The starting design is a 122-residue nanobody that sits against a helix and neighbouring strands of its target, a BrnT family toxin from Spirochaetota, using all three CDR loops and part of its framework. Every complex here is a computed model, and every outcome is predicted, not measured.

Target sequence: MGRTIVSVDGCFEWDEEKAIANQKKHGIAFEKVLPVLLDPRKLEFHDAMHSDYEEWYITIGNASQRTVLLVIVCSTERDGRTRLISARLASRIEEGIYYGK

Starting design: EVQLVESGGRLVRTGGSLRLSCAASGRTDNNWLMGWFRQAPGKEREVVAAILVSTGRTWHADFVKGRFTISRDNAKNTVYLQMNSLKPEDTAVYYCAADDLDEDFSTIKEYWGQGTQVTVSS

Backbone model:
């Protein structure tokens, strides 16, 4: 577990080592993910398969120039911030849902 | 190895109904996003409906306006598309698609069926 990084506006956070791993695995820098979380047309749904003490949400939204991402976040009660867990390009099904809603 | 096998496409009259099936052989858990797409001649493939198999949450395209309903039967590893009030504009090849997702919702693999033809005559 690495150091926690907090976004400039103070609303989002992530683990530094997980951000590095996400960049290597998916090619997505967590700093570039923040527009998805502010997308007024984003889709969100709860992931009931994860922990009784963390509420994971899967978010599908537009990052920039029609780049649709799937982003996993959770809320932590400790800091009141949204924590980024992972981010990747949306699949063709996910992109279709985003645009066809 | 997962395979998606669609069935149920055929010729029907305007106003008719039809149920498509997509069997997902080889699926070992319910952490899948599945959907139906269609492609009419000369048009881009477009999503019709999708379902998150684990929770049963569904999405339907606006152009089906409650005429089509996606559903699941997890005991049979099958999703369905119930198509009612069919119109000639619904004529297309219908494809089943699936995303195999890991615990962290990374897409392990995308799967596509070969398609089933639906033709709606006047």
């Amino acid at each position: 577990m690495g150091r926690t990084i907090v976004s400039v506006d103070g609303c989002f956070e992530w683990d530094e080592e997980k951000a590095i791993a996400n960049q290597k695995k998916h090619g997505i820098a967590f700093e570039k993910v923040l527009p998805v979380l502010l997308d007024p047309r984003k889709l969100e749904f709860h992931d009931a398969m994860h922990s009784d003490y963390e509420e994971w949400y899967i978010t599908i939204g537009n990052a920039s120039q029609r780049t649709v991402l799937l982003v996993i976040v959770c809320s932590t009660e400790r800091d009141g911030r949204t924590r980024l867990i992972s981010a990747r390009l949306a699949s063709r099904i996910e992109e279709g849902i985003y645009y066809g809603k | 190895e997962v395979q998606l096998v669609e069935s149920g496409g055929r010729l029907v009259r305007t106003g008719g109904s039809l149920r498509l099936s997509c069997a997902a052989s080889g699926r070992t858990d319910n952490n899948w996003l599945m959907g139906w797409f269609r492609q009419a001649p000369g048009k881009e493939r477009e999503v019709v409906a999708a379902i998150l198999v684990s929770t049963g949450r569904t999405w339907h395209a606006d152009f089906v306006k409650g005429r089509f309903t996606i559903s699941r039967d997890n005991a049979k590893n099958t999703v369905y598309l119930q198509m009612n009030s069919l119109k000639p504009e619904d004529t297309a090849v219908y494809y089943c698609a699936a995303d195999d997702l890991d615990e962290d919702f990374s897409t392990i693999k995308e799967y596509w069926g070969q398609g089933t033809q639906v033709t709606v005559s006047s």

Numbering runs sequentially along each chain, not by an antibody scheme. Binder L33, F37, V47, A50, A97 and W112 surround the target helix from R92 to I97, while CDR2 covers target F45. CDR3 reaches target H50, I58, R88 and S91.

Q: What happens with L33->I, L101->I and S106->N?

A: The design ranks worse than the start. Binder I33 loses target E94, although I101 gains target F45, I58 and E94, and N106 hydrogen-bonds to target K25. The pose also shifts, and no single substitution can be blamed.

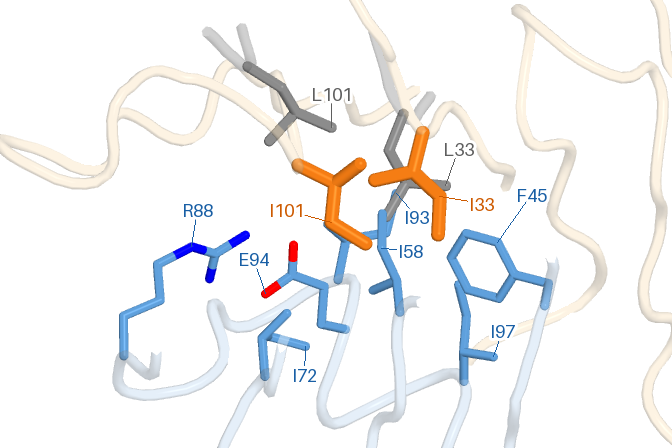
L33->I and L101->I near target F45, I58, I93 and E94, with old side chains gray, new ones orange and target residues blue. Dashes in these pictures mark polar contacts in a single prediction; a bond that most other predictions lack is treated as absent in the text.

Q: How do G35->V and F105->N fare?

A: Computed binding goes down sharply, and no reliable pose emerges. Binder F105 had rested against target I58, and G35 had grazed target I93. Losing the ring or crowding the helix could be responsible.

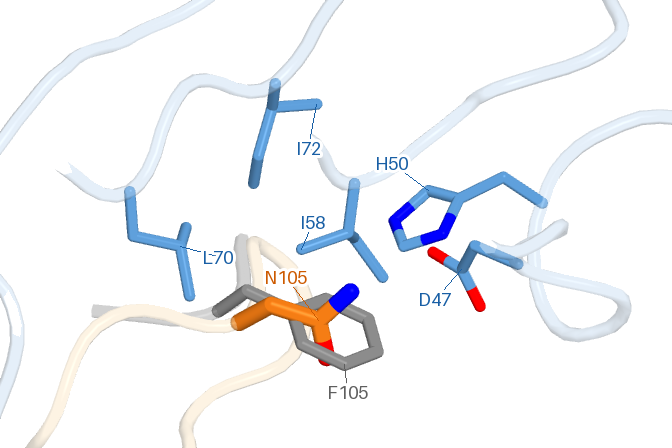
F105->N, laid onto the earlier design's pose, near target D47, H50 and I58.

Q: What does A50->D do in CDR2?

A: It ranks far worse, with no dependable placement of the binder. The alanine had touched target I97, so the likely cost is burying a charge against a hydrophobic side chain.

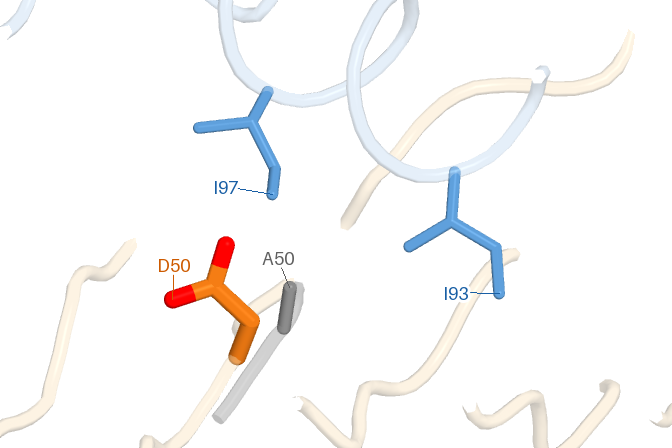
A50->D beside target I93 and I97.

Q: What about D99->H, S106->D and E110->R?

A: The predicted effect is strongly negative, and the pose is uncertain. Binder D99 had hydrogen-bonded to target S91, which E110 also touched. Disturbing that pair may matter, though D106 could contribute.

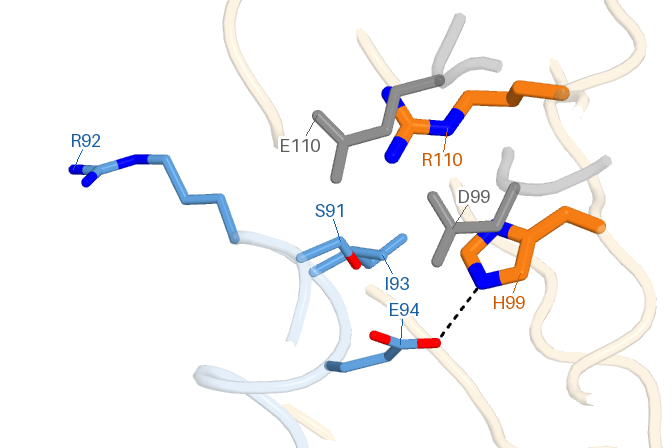
D99->H and E110->R around target S91, R92 and E94.

Q: And E110->R with D102->A?

A: This too ranks far worse, without a trustworthy pose. Binder D102 had only brushed target K25. Suspicion falls on the recurring arginine, perhaps repelled by target R92, but it is never tested alone.

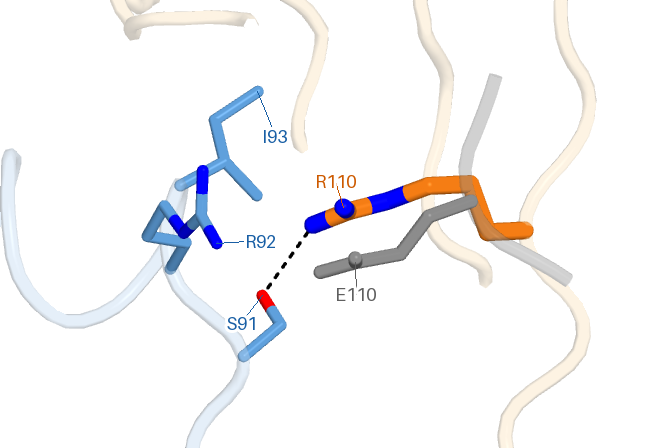
E110->R near target S91, R92 and I93.

Q: What follows from N31->S, R57->T and A97->Y?

A: The modelled interface deteriorates. Binder position 31 still has no steady partner, and T57 nearly lets go of target F45. Y97 keeps target I93, but its bulk may explain why binder D99 and W112 lose their links to target S91 and R92.

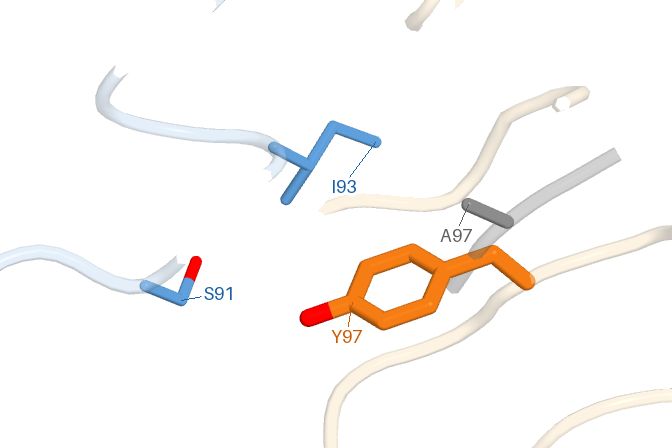
A97->Y beside target S91 and I93.

Q: What does adding a hydroxyl through F105->Y do?

A: Computed binding goes up, and this becomes the current lead. Binder Y105 retains the contact with target I58 and the backbone hydrogen bond to target R88, and also reaches target D47. A ring with a polar tip seems to suit a hydrophobic patch edged by an acid.

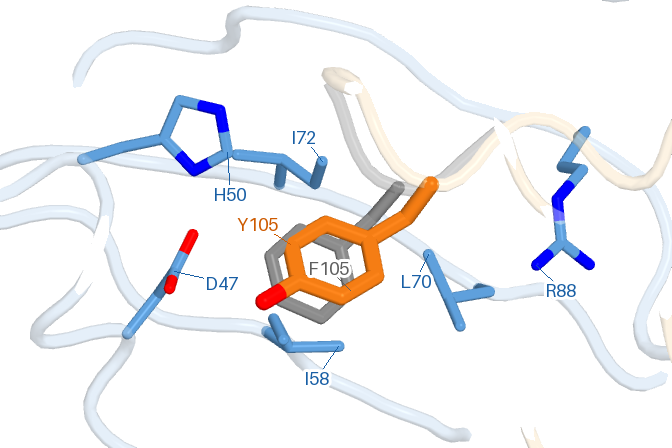
F105->Y among target D47, I58 and R88.

Q: On that lead, how do L33->R and S106->L perform?

A: They are computed to be highly unfavorable, leaving the pose unresolved. In the lead, binder L33 lies against target I93 and E94, and S106 hydrogen-bonds to target K25. Burying a charge and removing a hydroxyl are both plausible costs.

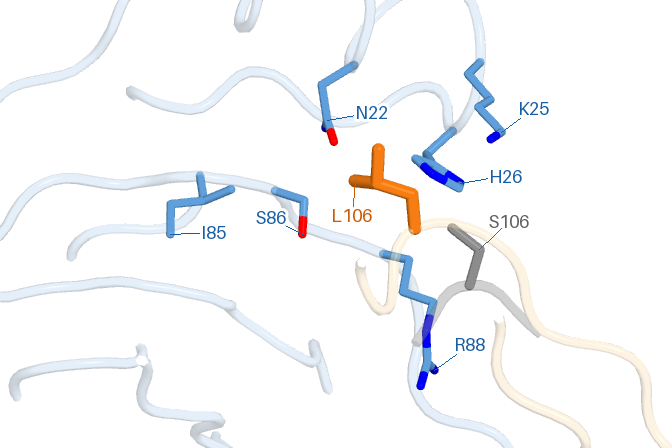
S106->L near target K25, H26 and S86.

Q: What comes of N31->I and I108->V?

A: The design ranks better, and both substitutions carry forward. Binder I31 has no stable target contact, but V108 meets target R88 and S91, where isoleucine had no steady partner. Elsewhere, binder W32 gains target I58 and E94, and binder H60 forms a backbone-to-backbone hydrogen bond with target K101. The binder may be settling more closely, through either change.

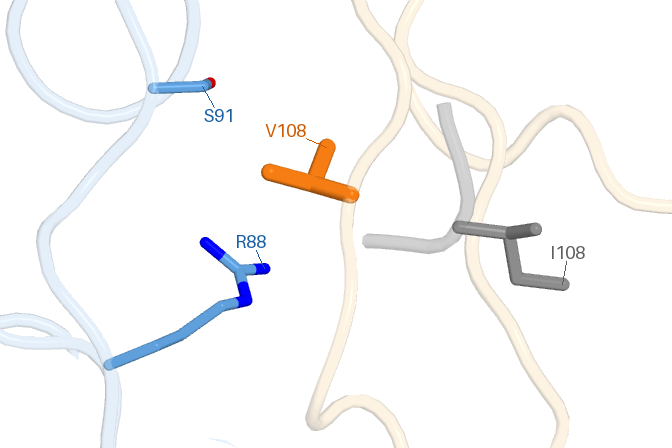
I108->V near target R88 and S91, with the old binder laid onto the new pose.

Q: What about M34->Y, L101->K and E103->H?

A: The modelled interface improves, making this the current lead. Binder H103 keeps its backbone hydrogen bond to target H50 and adds packing and further hydrogen bonding there. Binder Y34 only skims target I93, and binder K101 has no lasting contact. H103 is thus the likeliest contributor, though it is not isolated.

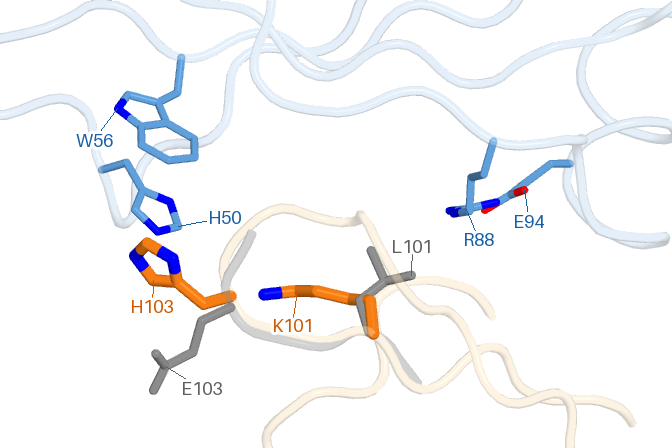
E103->H and L101->K near target H50, W56 and R88.

Q: How do Y34->R and Y105->W compare?

A: The ranking is about unchanged, so the lead stays. Binder R34 remains marginal to the interface. W105 hydrogen-bonds to target D47, as Y105 does in the lead, and adds target W56. However, binder W32 loses target I58 and binder A50 loses target I97, possibly offsetting the gain.

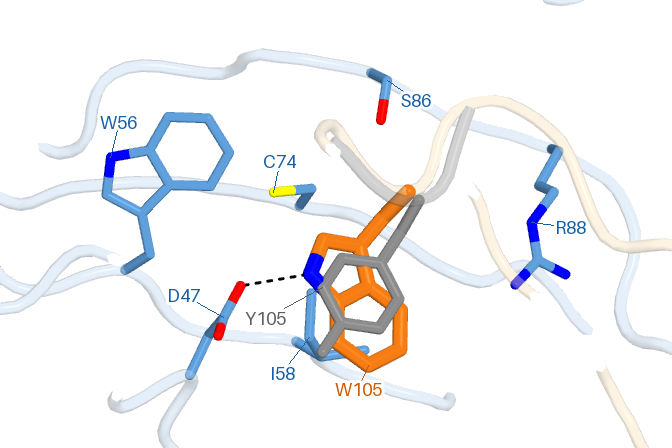
Y105->W among target D47, W56, I58 and C74.

Q: What is the effect of W59->L alone?

A: Computed binding goes down. The tryptophan spans target F45, I97 and K101, whereas leucine reaches only I97, and the neighbouring H60 loses its bond to target K101. A broad ring appears necessary to bridge these surfaces.

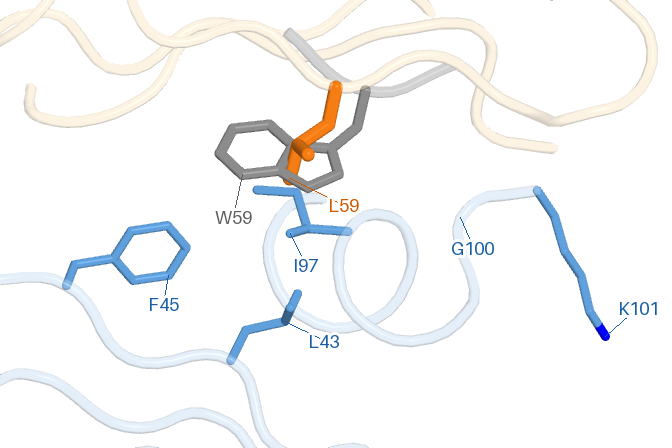
W59->L beside target F45, I97 and K101.

Q: And W32->I in CDR1?

A: The predicted effect is large and negative. Binder W32 lies against target F45, I58 and E94 and hydrogen-bonds to E94, which isoleucine scarcely reaches. The indole probably matters both as a wide surface and as a hydrogen-bond donor.

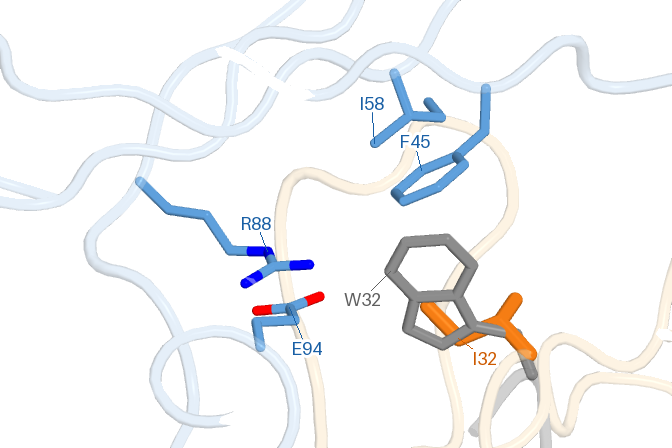
W32->I among target F45, I58 and E94.

Q: What happens with L52->I?

A: It ranks worse. Either isomer touches target F45, but binder W32 now loses F45, and binder H60 loses its bond to target K101. Branching nearer the backbone may disturb the surrounding fit.

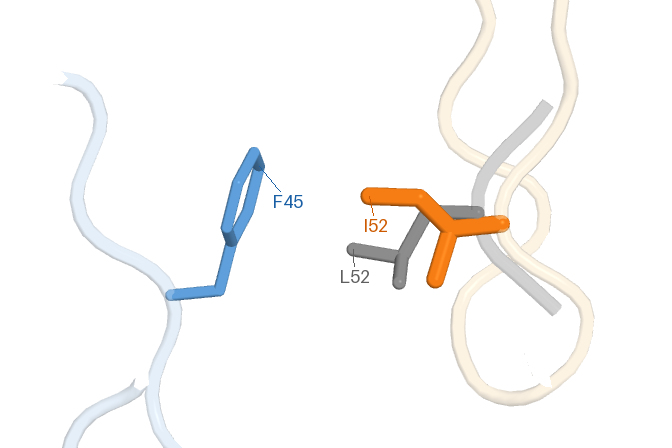
L52->I beside target F45.

Q: What do L33->Y, Y34->W and D99->E do together?

A: The modelled interface deteriorates greatly. Binder Y33 keeps target I97 but gives up I93 and E94, and W34 finds no steady partner. E99 still bonds to target S91, yet leaves I93 and presses against the like-charged E94. Poorer helix packing and repulsion may both contribute.

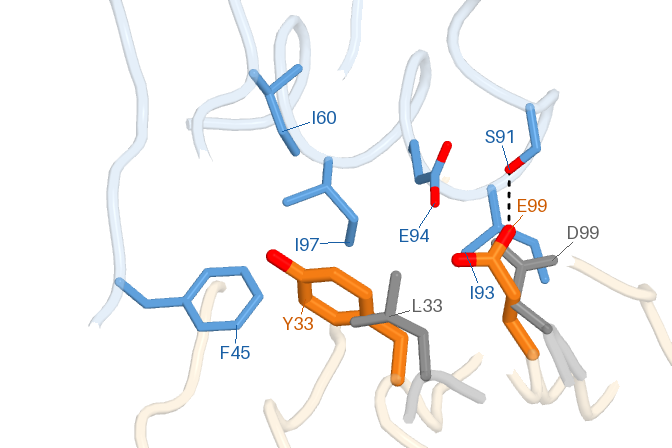
L33->Y and D99->E near target S91, I93, E94 and I97.

Q: Where do W59->Q, S106->W and V108->T leave the design?

A: It ranks far worse. Binder Q59 loses target F45 while bonding to the backbone of target K101. W106 adds target A21, N22, K25 and S86, and T108 stays on target R88. The added contacts do not rescue it, and the missing ring at 59 is one plausible cause.

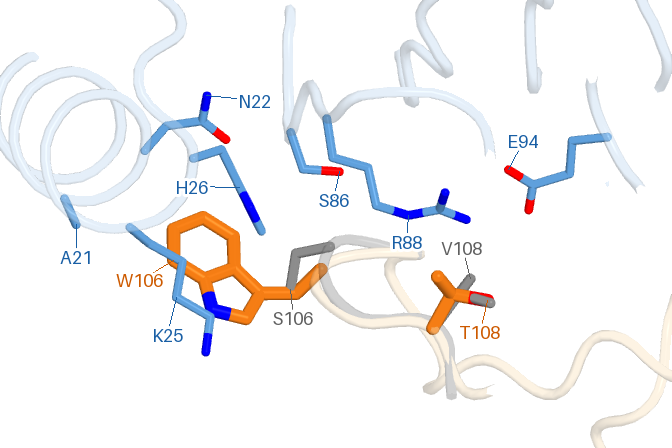
S106->W and V108->T near target N22, K25, H26 and R88.

Q: What if L52->I comes with V108->L?

A: The pair is computed to be unfavorable. Binder I52 and L108 keep target F45 and R88 respectively. The losses at binder W32 and H60 seen with I52 alone recur, so L108 apparently does not repair them.

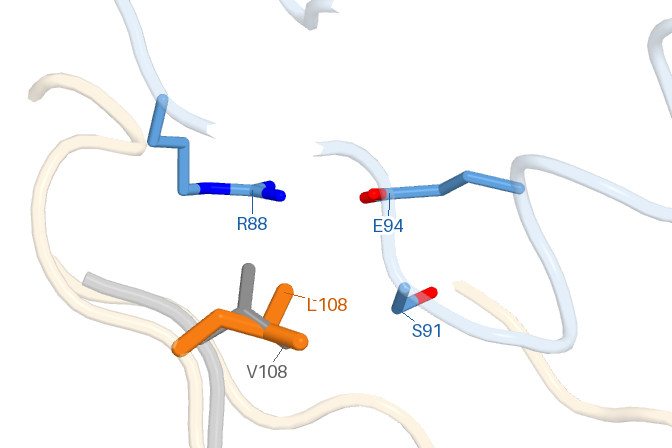
V108->L near target R88, S91 and E94.

Q: What does an extra methyl from S106->T do?

A: Computed binding goes down. The backbone hydrogen bond to target H26 survives, but binder D104 loses its backbone bond to target S86, and Y105 trades target C74 for I72. The methyl may nudge CDR3 out of position.

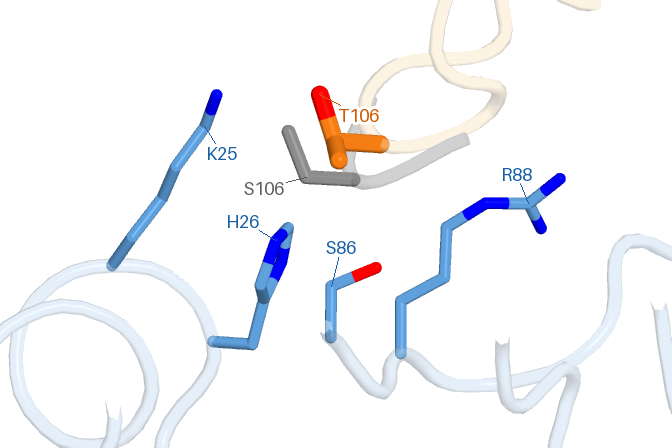
S106->T near target K25, H26 and S86.

Q: How do D99->E, Y105->F and T107->V fare?

A: The predicted effect is strongly negative. Lacking hydroxyls, binder F105 and V107 lose hydrogen bonds to target D47 and K25 respectively. E99 again meets target E94, which loses its bond to binder W32. These costs cannot be separated.

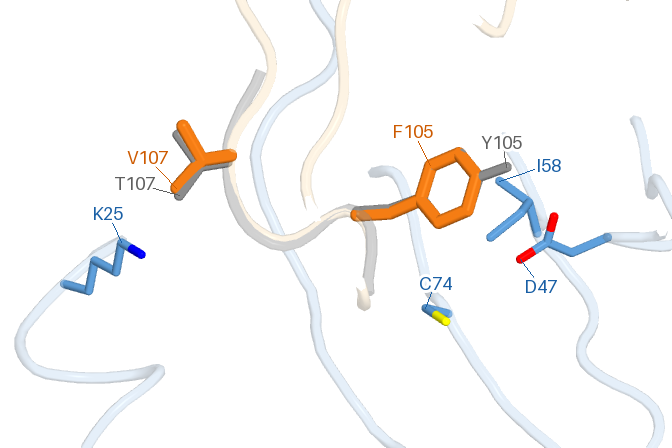
Y105->F and T107->V near target K25, D47 and I58.

The best design overall carries N31->I, M34->Y, L101->K, E103->H, F105->Y and I108->V. It ranks far better than the start, and its interface is predicted with confidence.

Final design: EVQLVESGGRLVRTGGSLRLSCAASGRTDNIWLYGWFRQAPGKEREVVAAILVSTGRTWHADFVKGRFTISRDNAKNTVYLQMNSLKPEDTAVYYCAADDKDHDYSTVKEYWGQGTQVTVSS

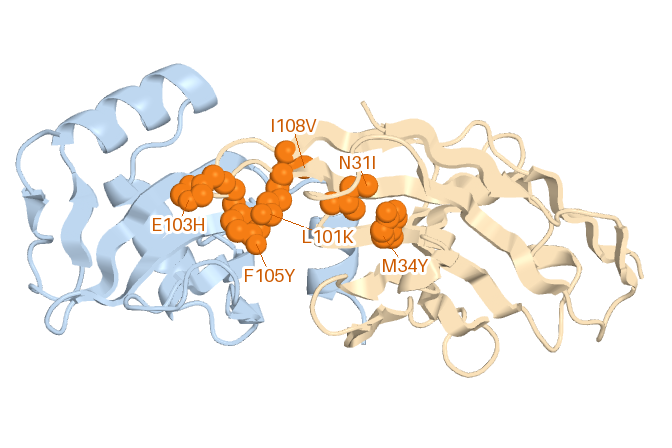
The whole final complex, with the target pale blue, the binder pale orange and side chains that differ from the start as orange spheres.

Against this target, the predictions favor close hydrophobic cover of its I93 and I97, supplied by binder L33, F37 and small alanines at 50 and 97. Around target F45, they favor tryptophans at binder 32 and 59 and leucine at 52.

In CDR3, they favor an aromatic hydrogen-bond donor at 105, facing target D47 and I58, and a small serine at 106. Binder H103 against target H50, V108 against R88, T107 against K25, and D99 and E110 beside S91 also appear useful, though that evidence comes from combined substitutions. Binder positions 31, 34 and 101 contribute little direct contact in the final model.

The predictions argue against charge or extra bulk facing the hydrophobic helix, a longer acid beside target E94, arginine near target R92, and smaller replacements for the interface's aromatic rings.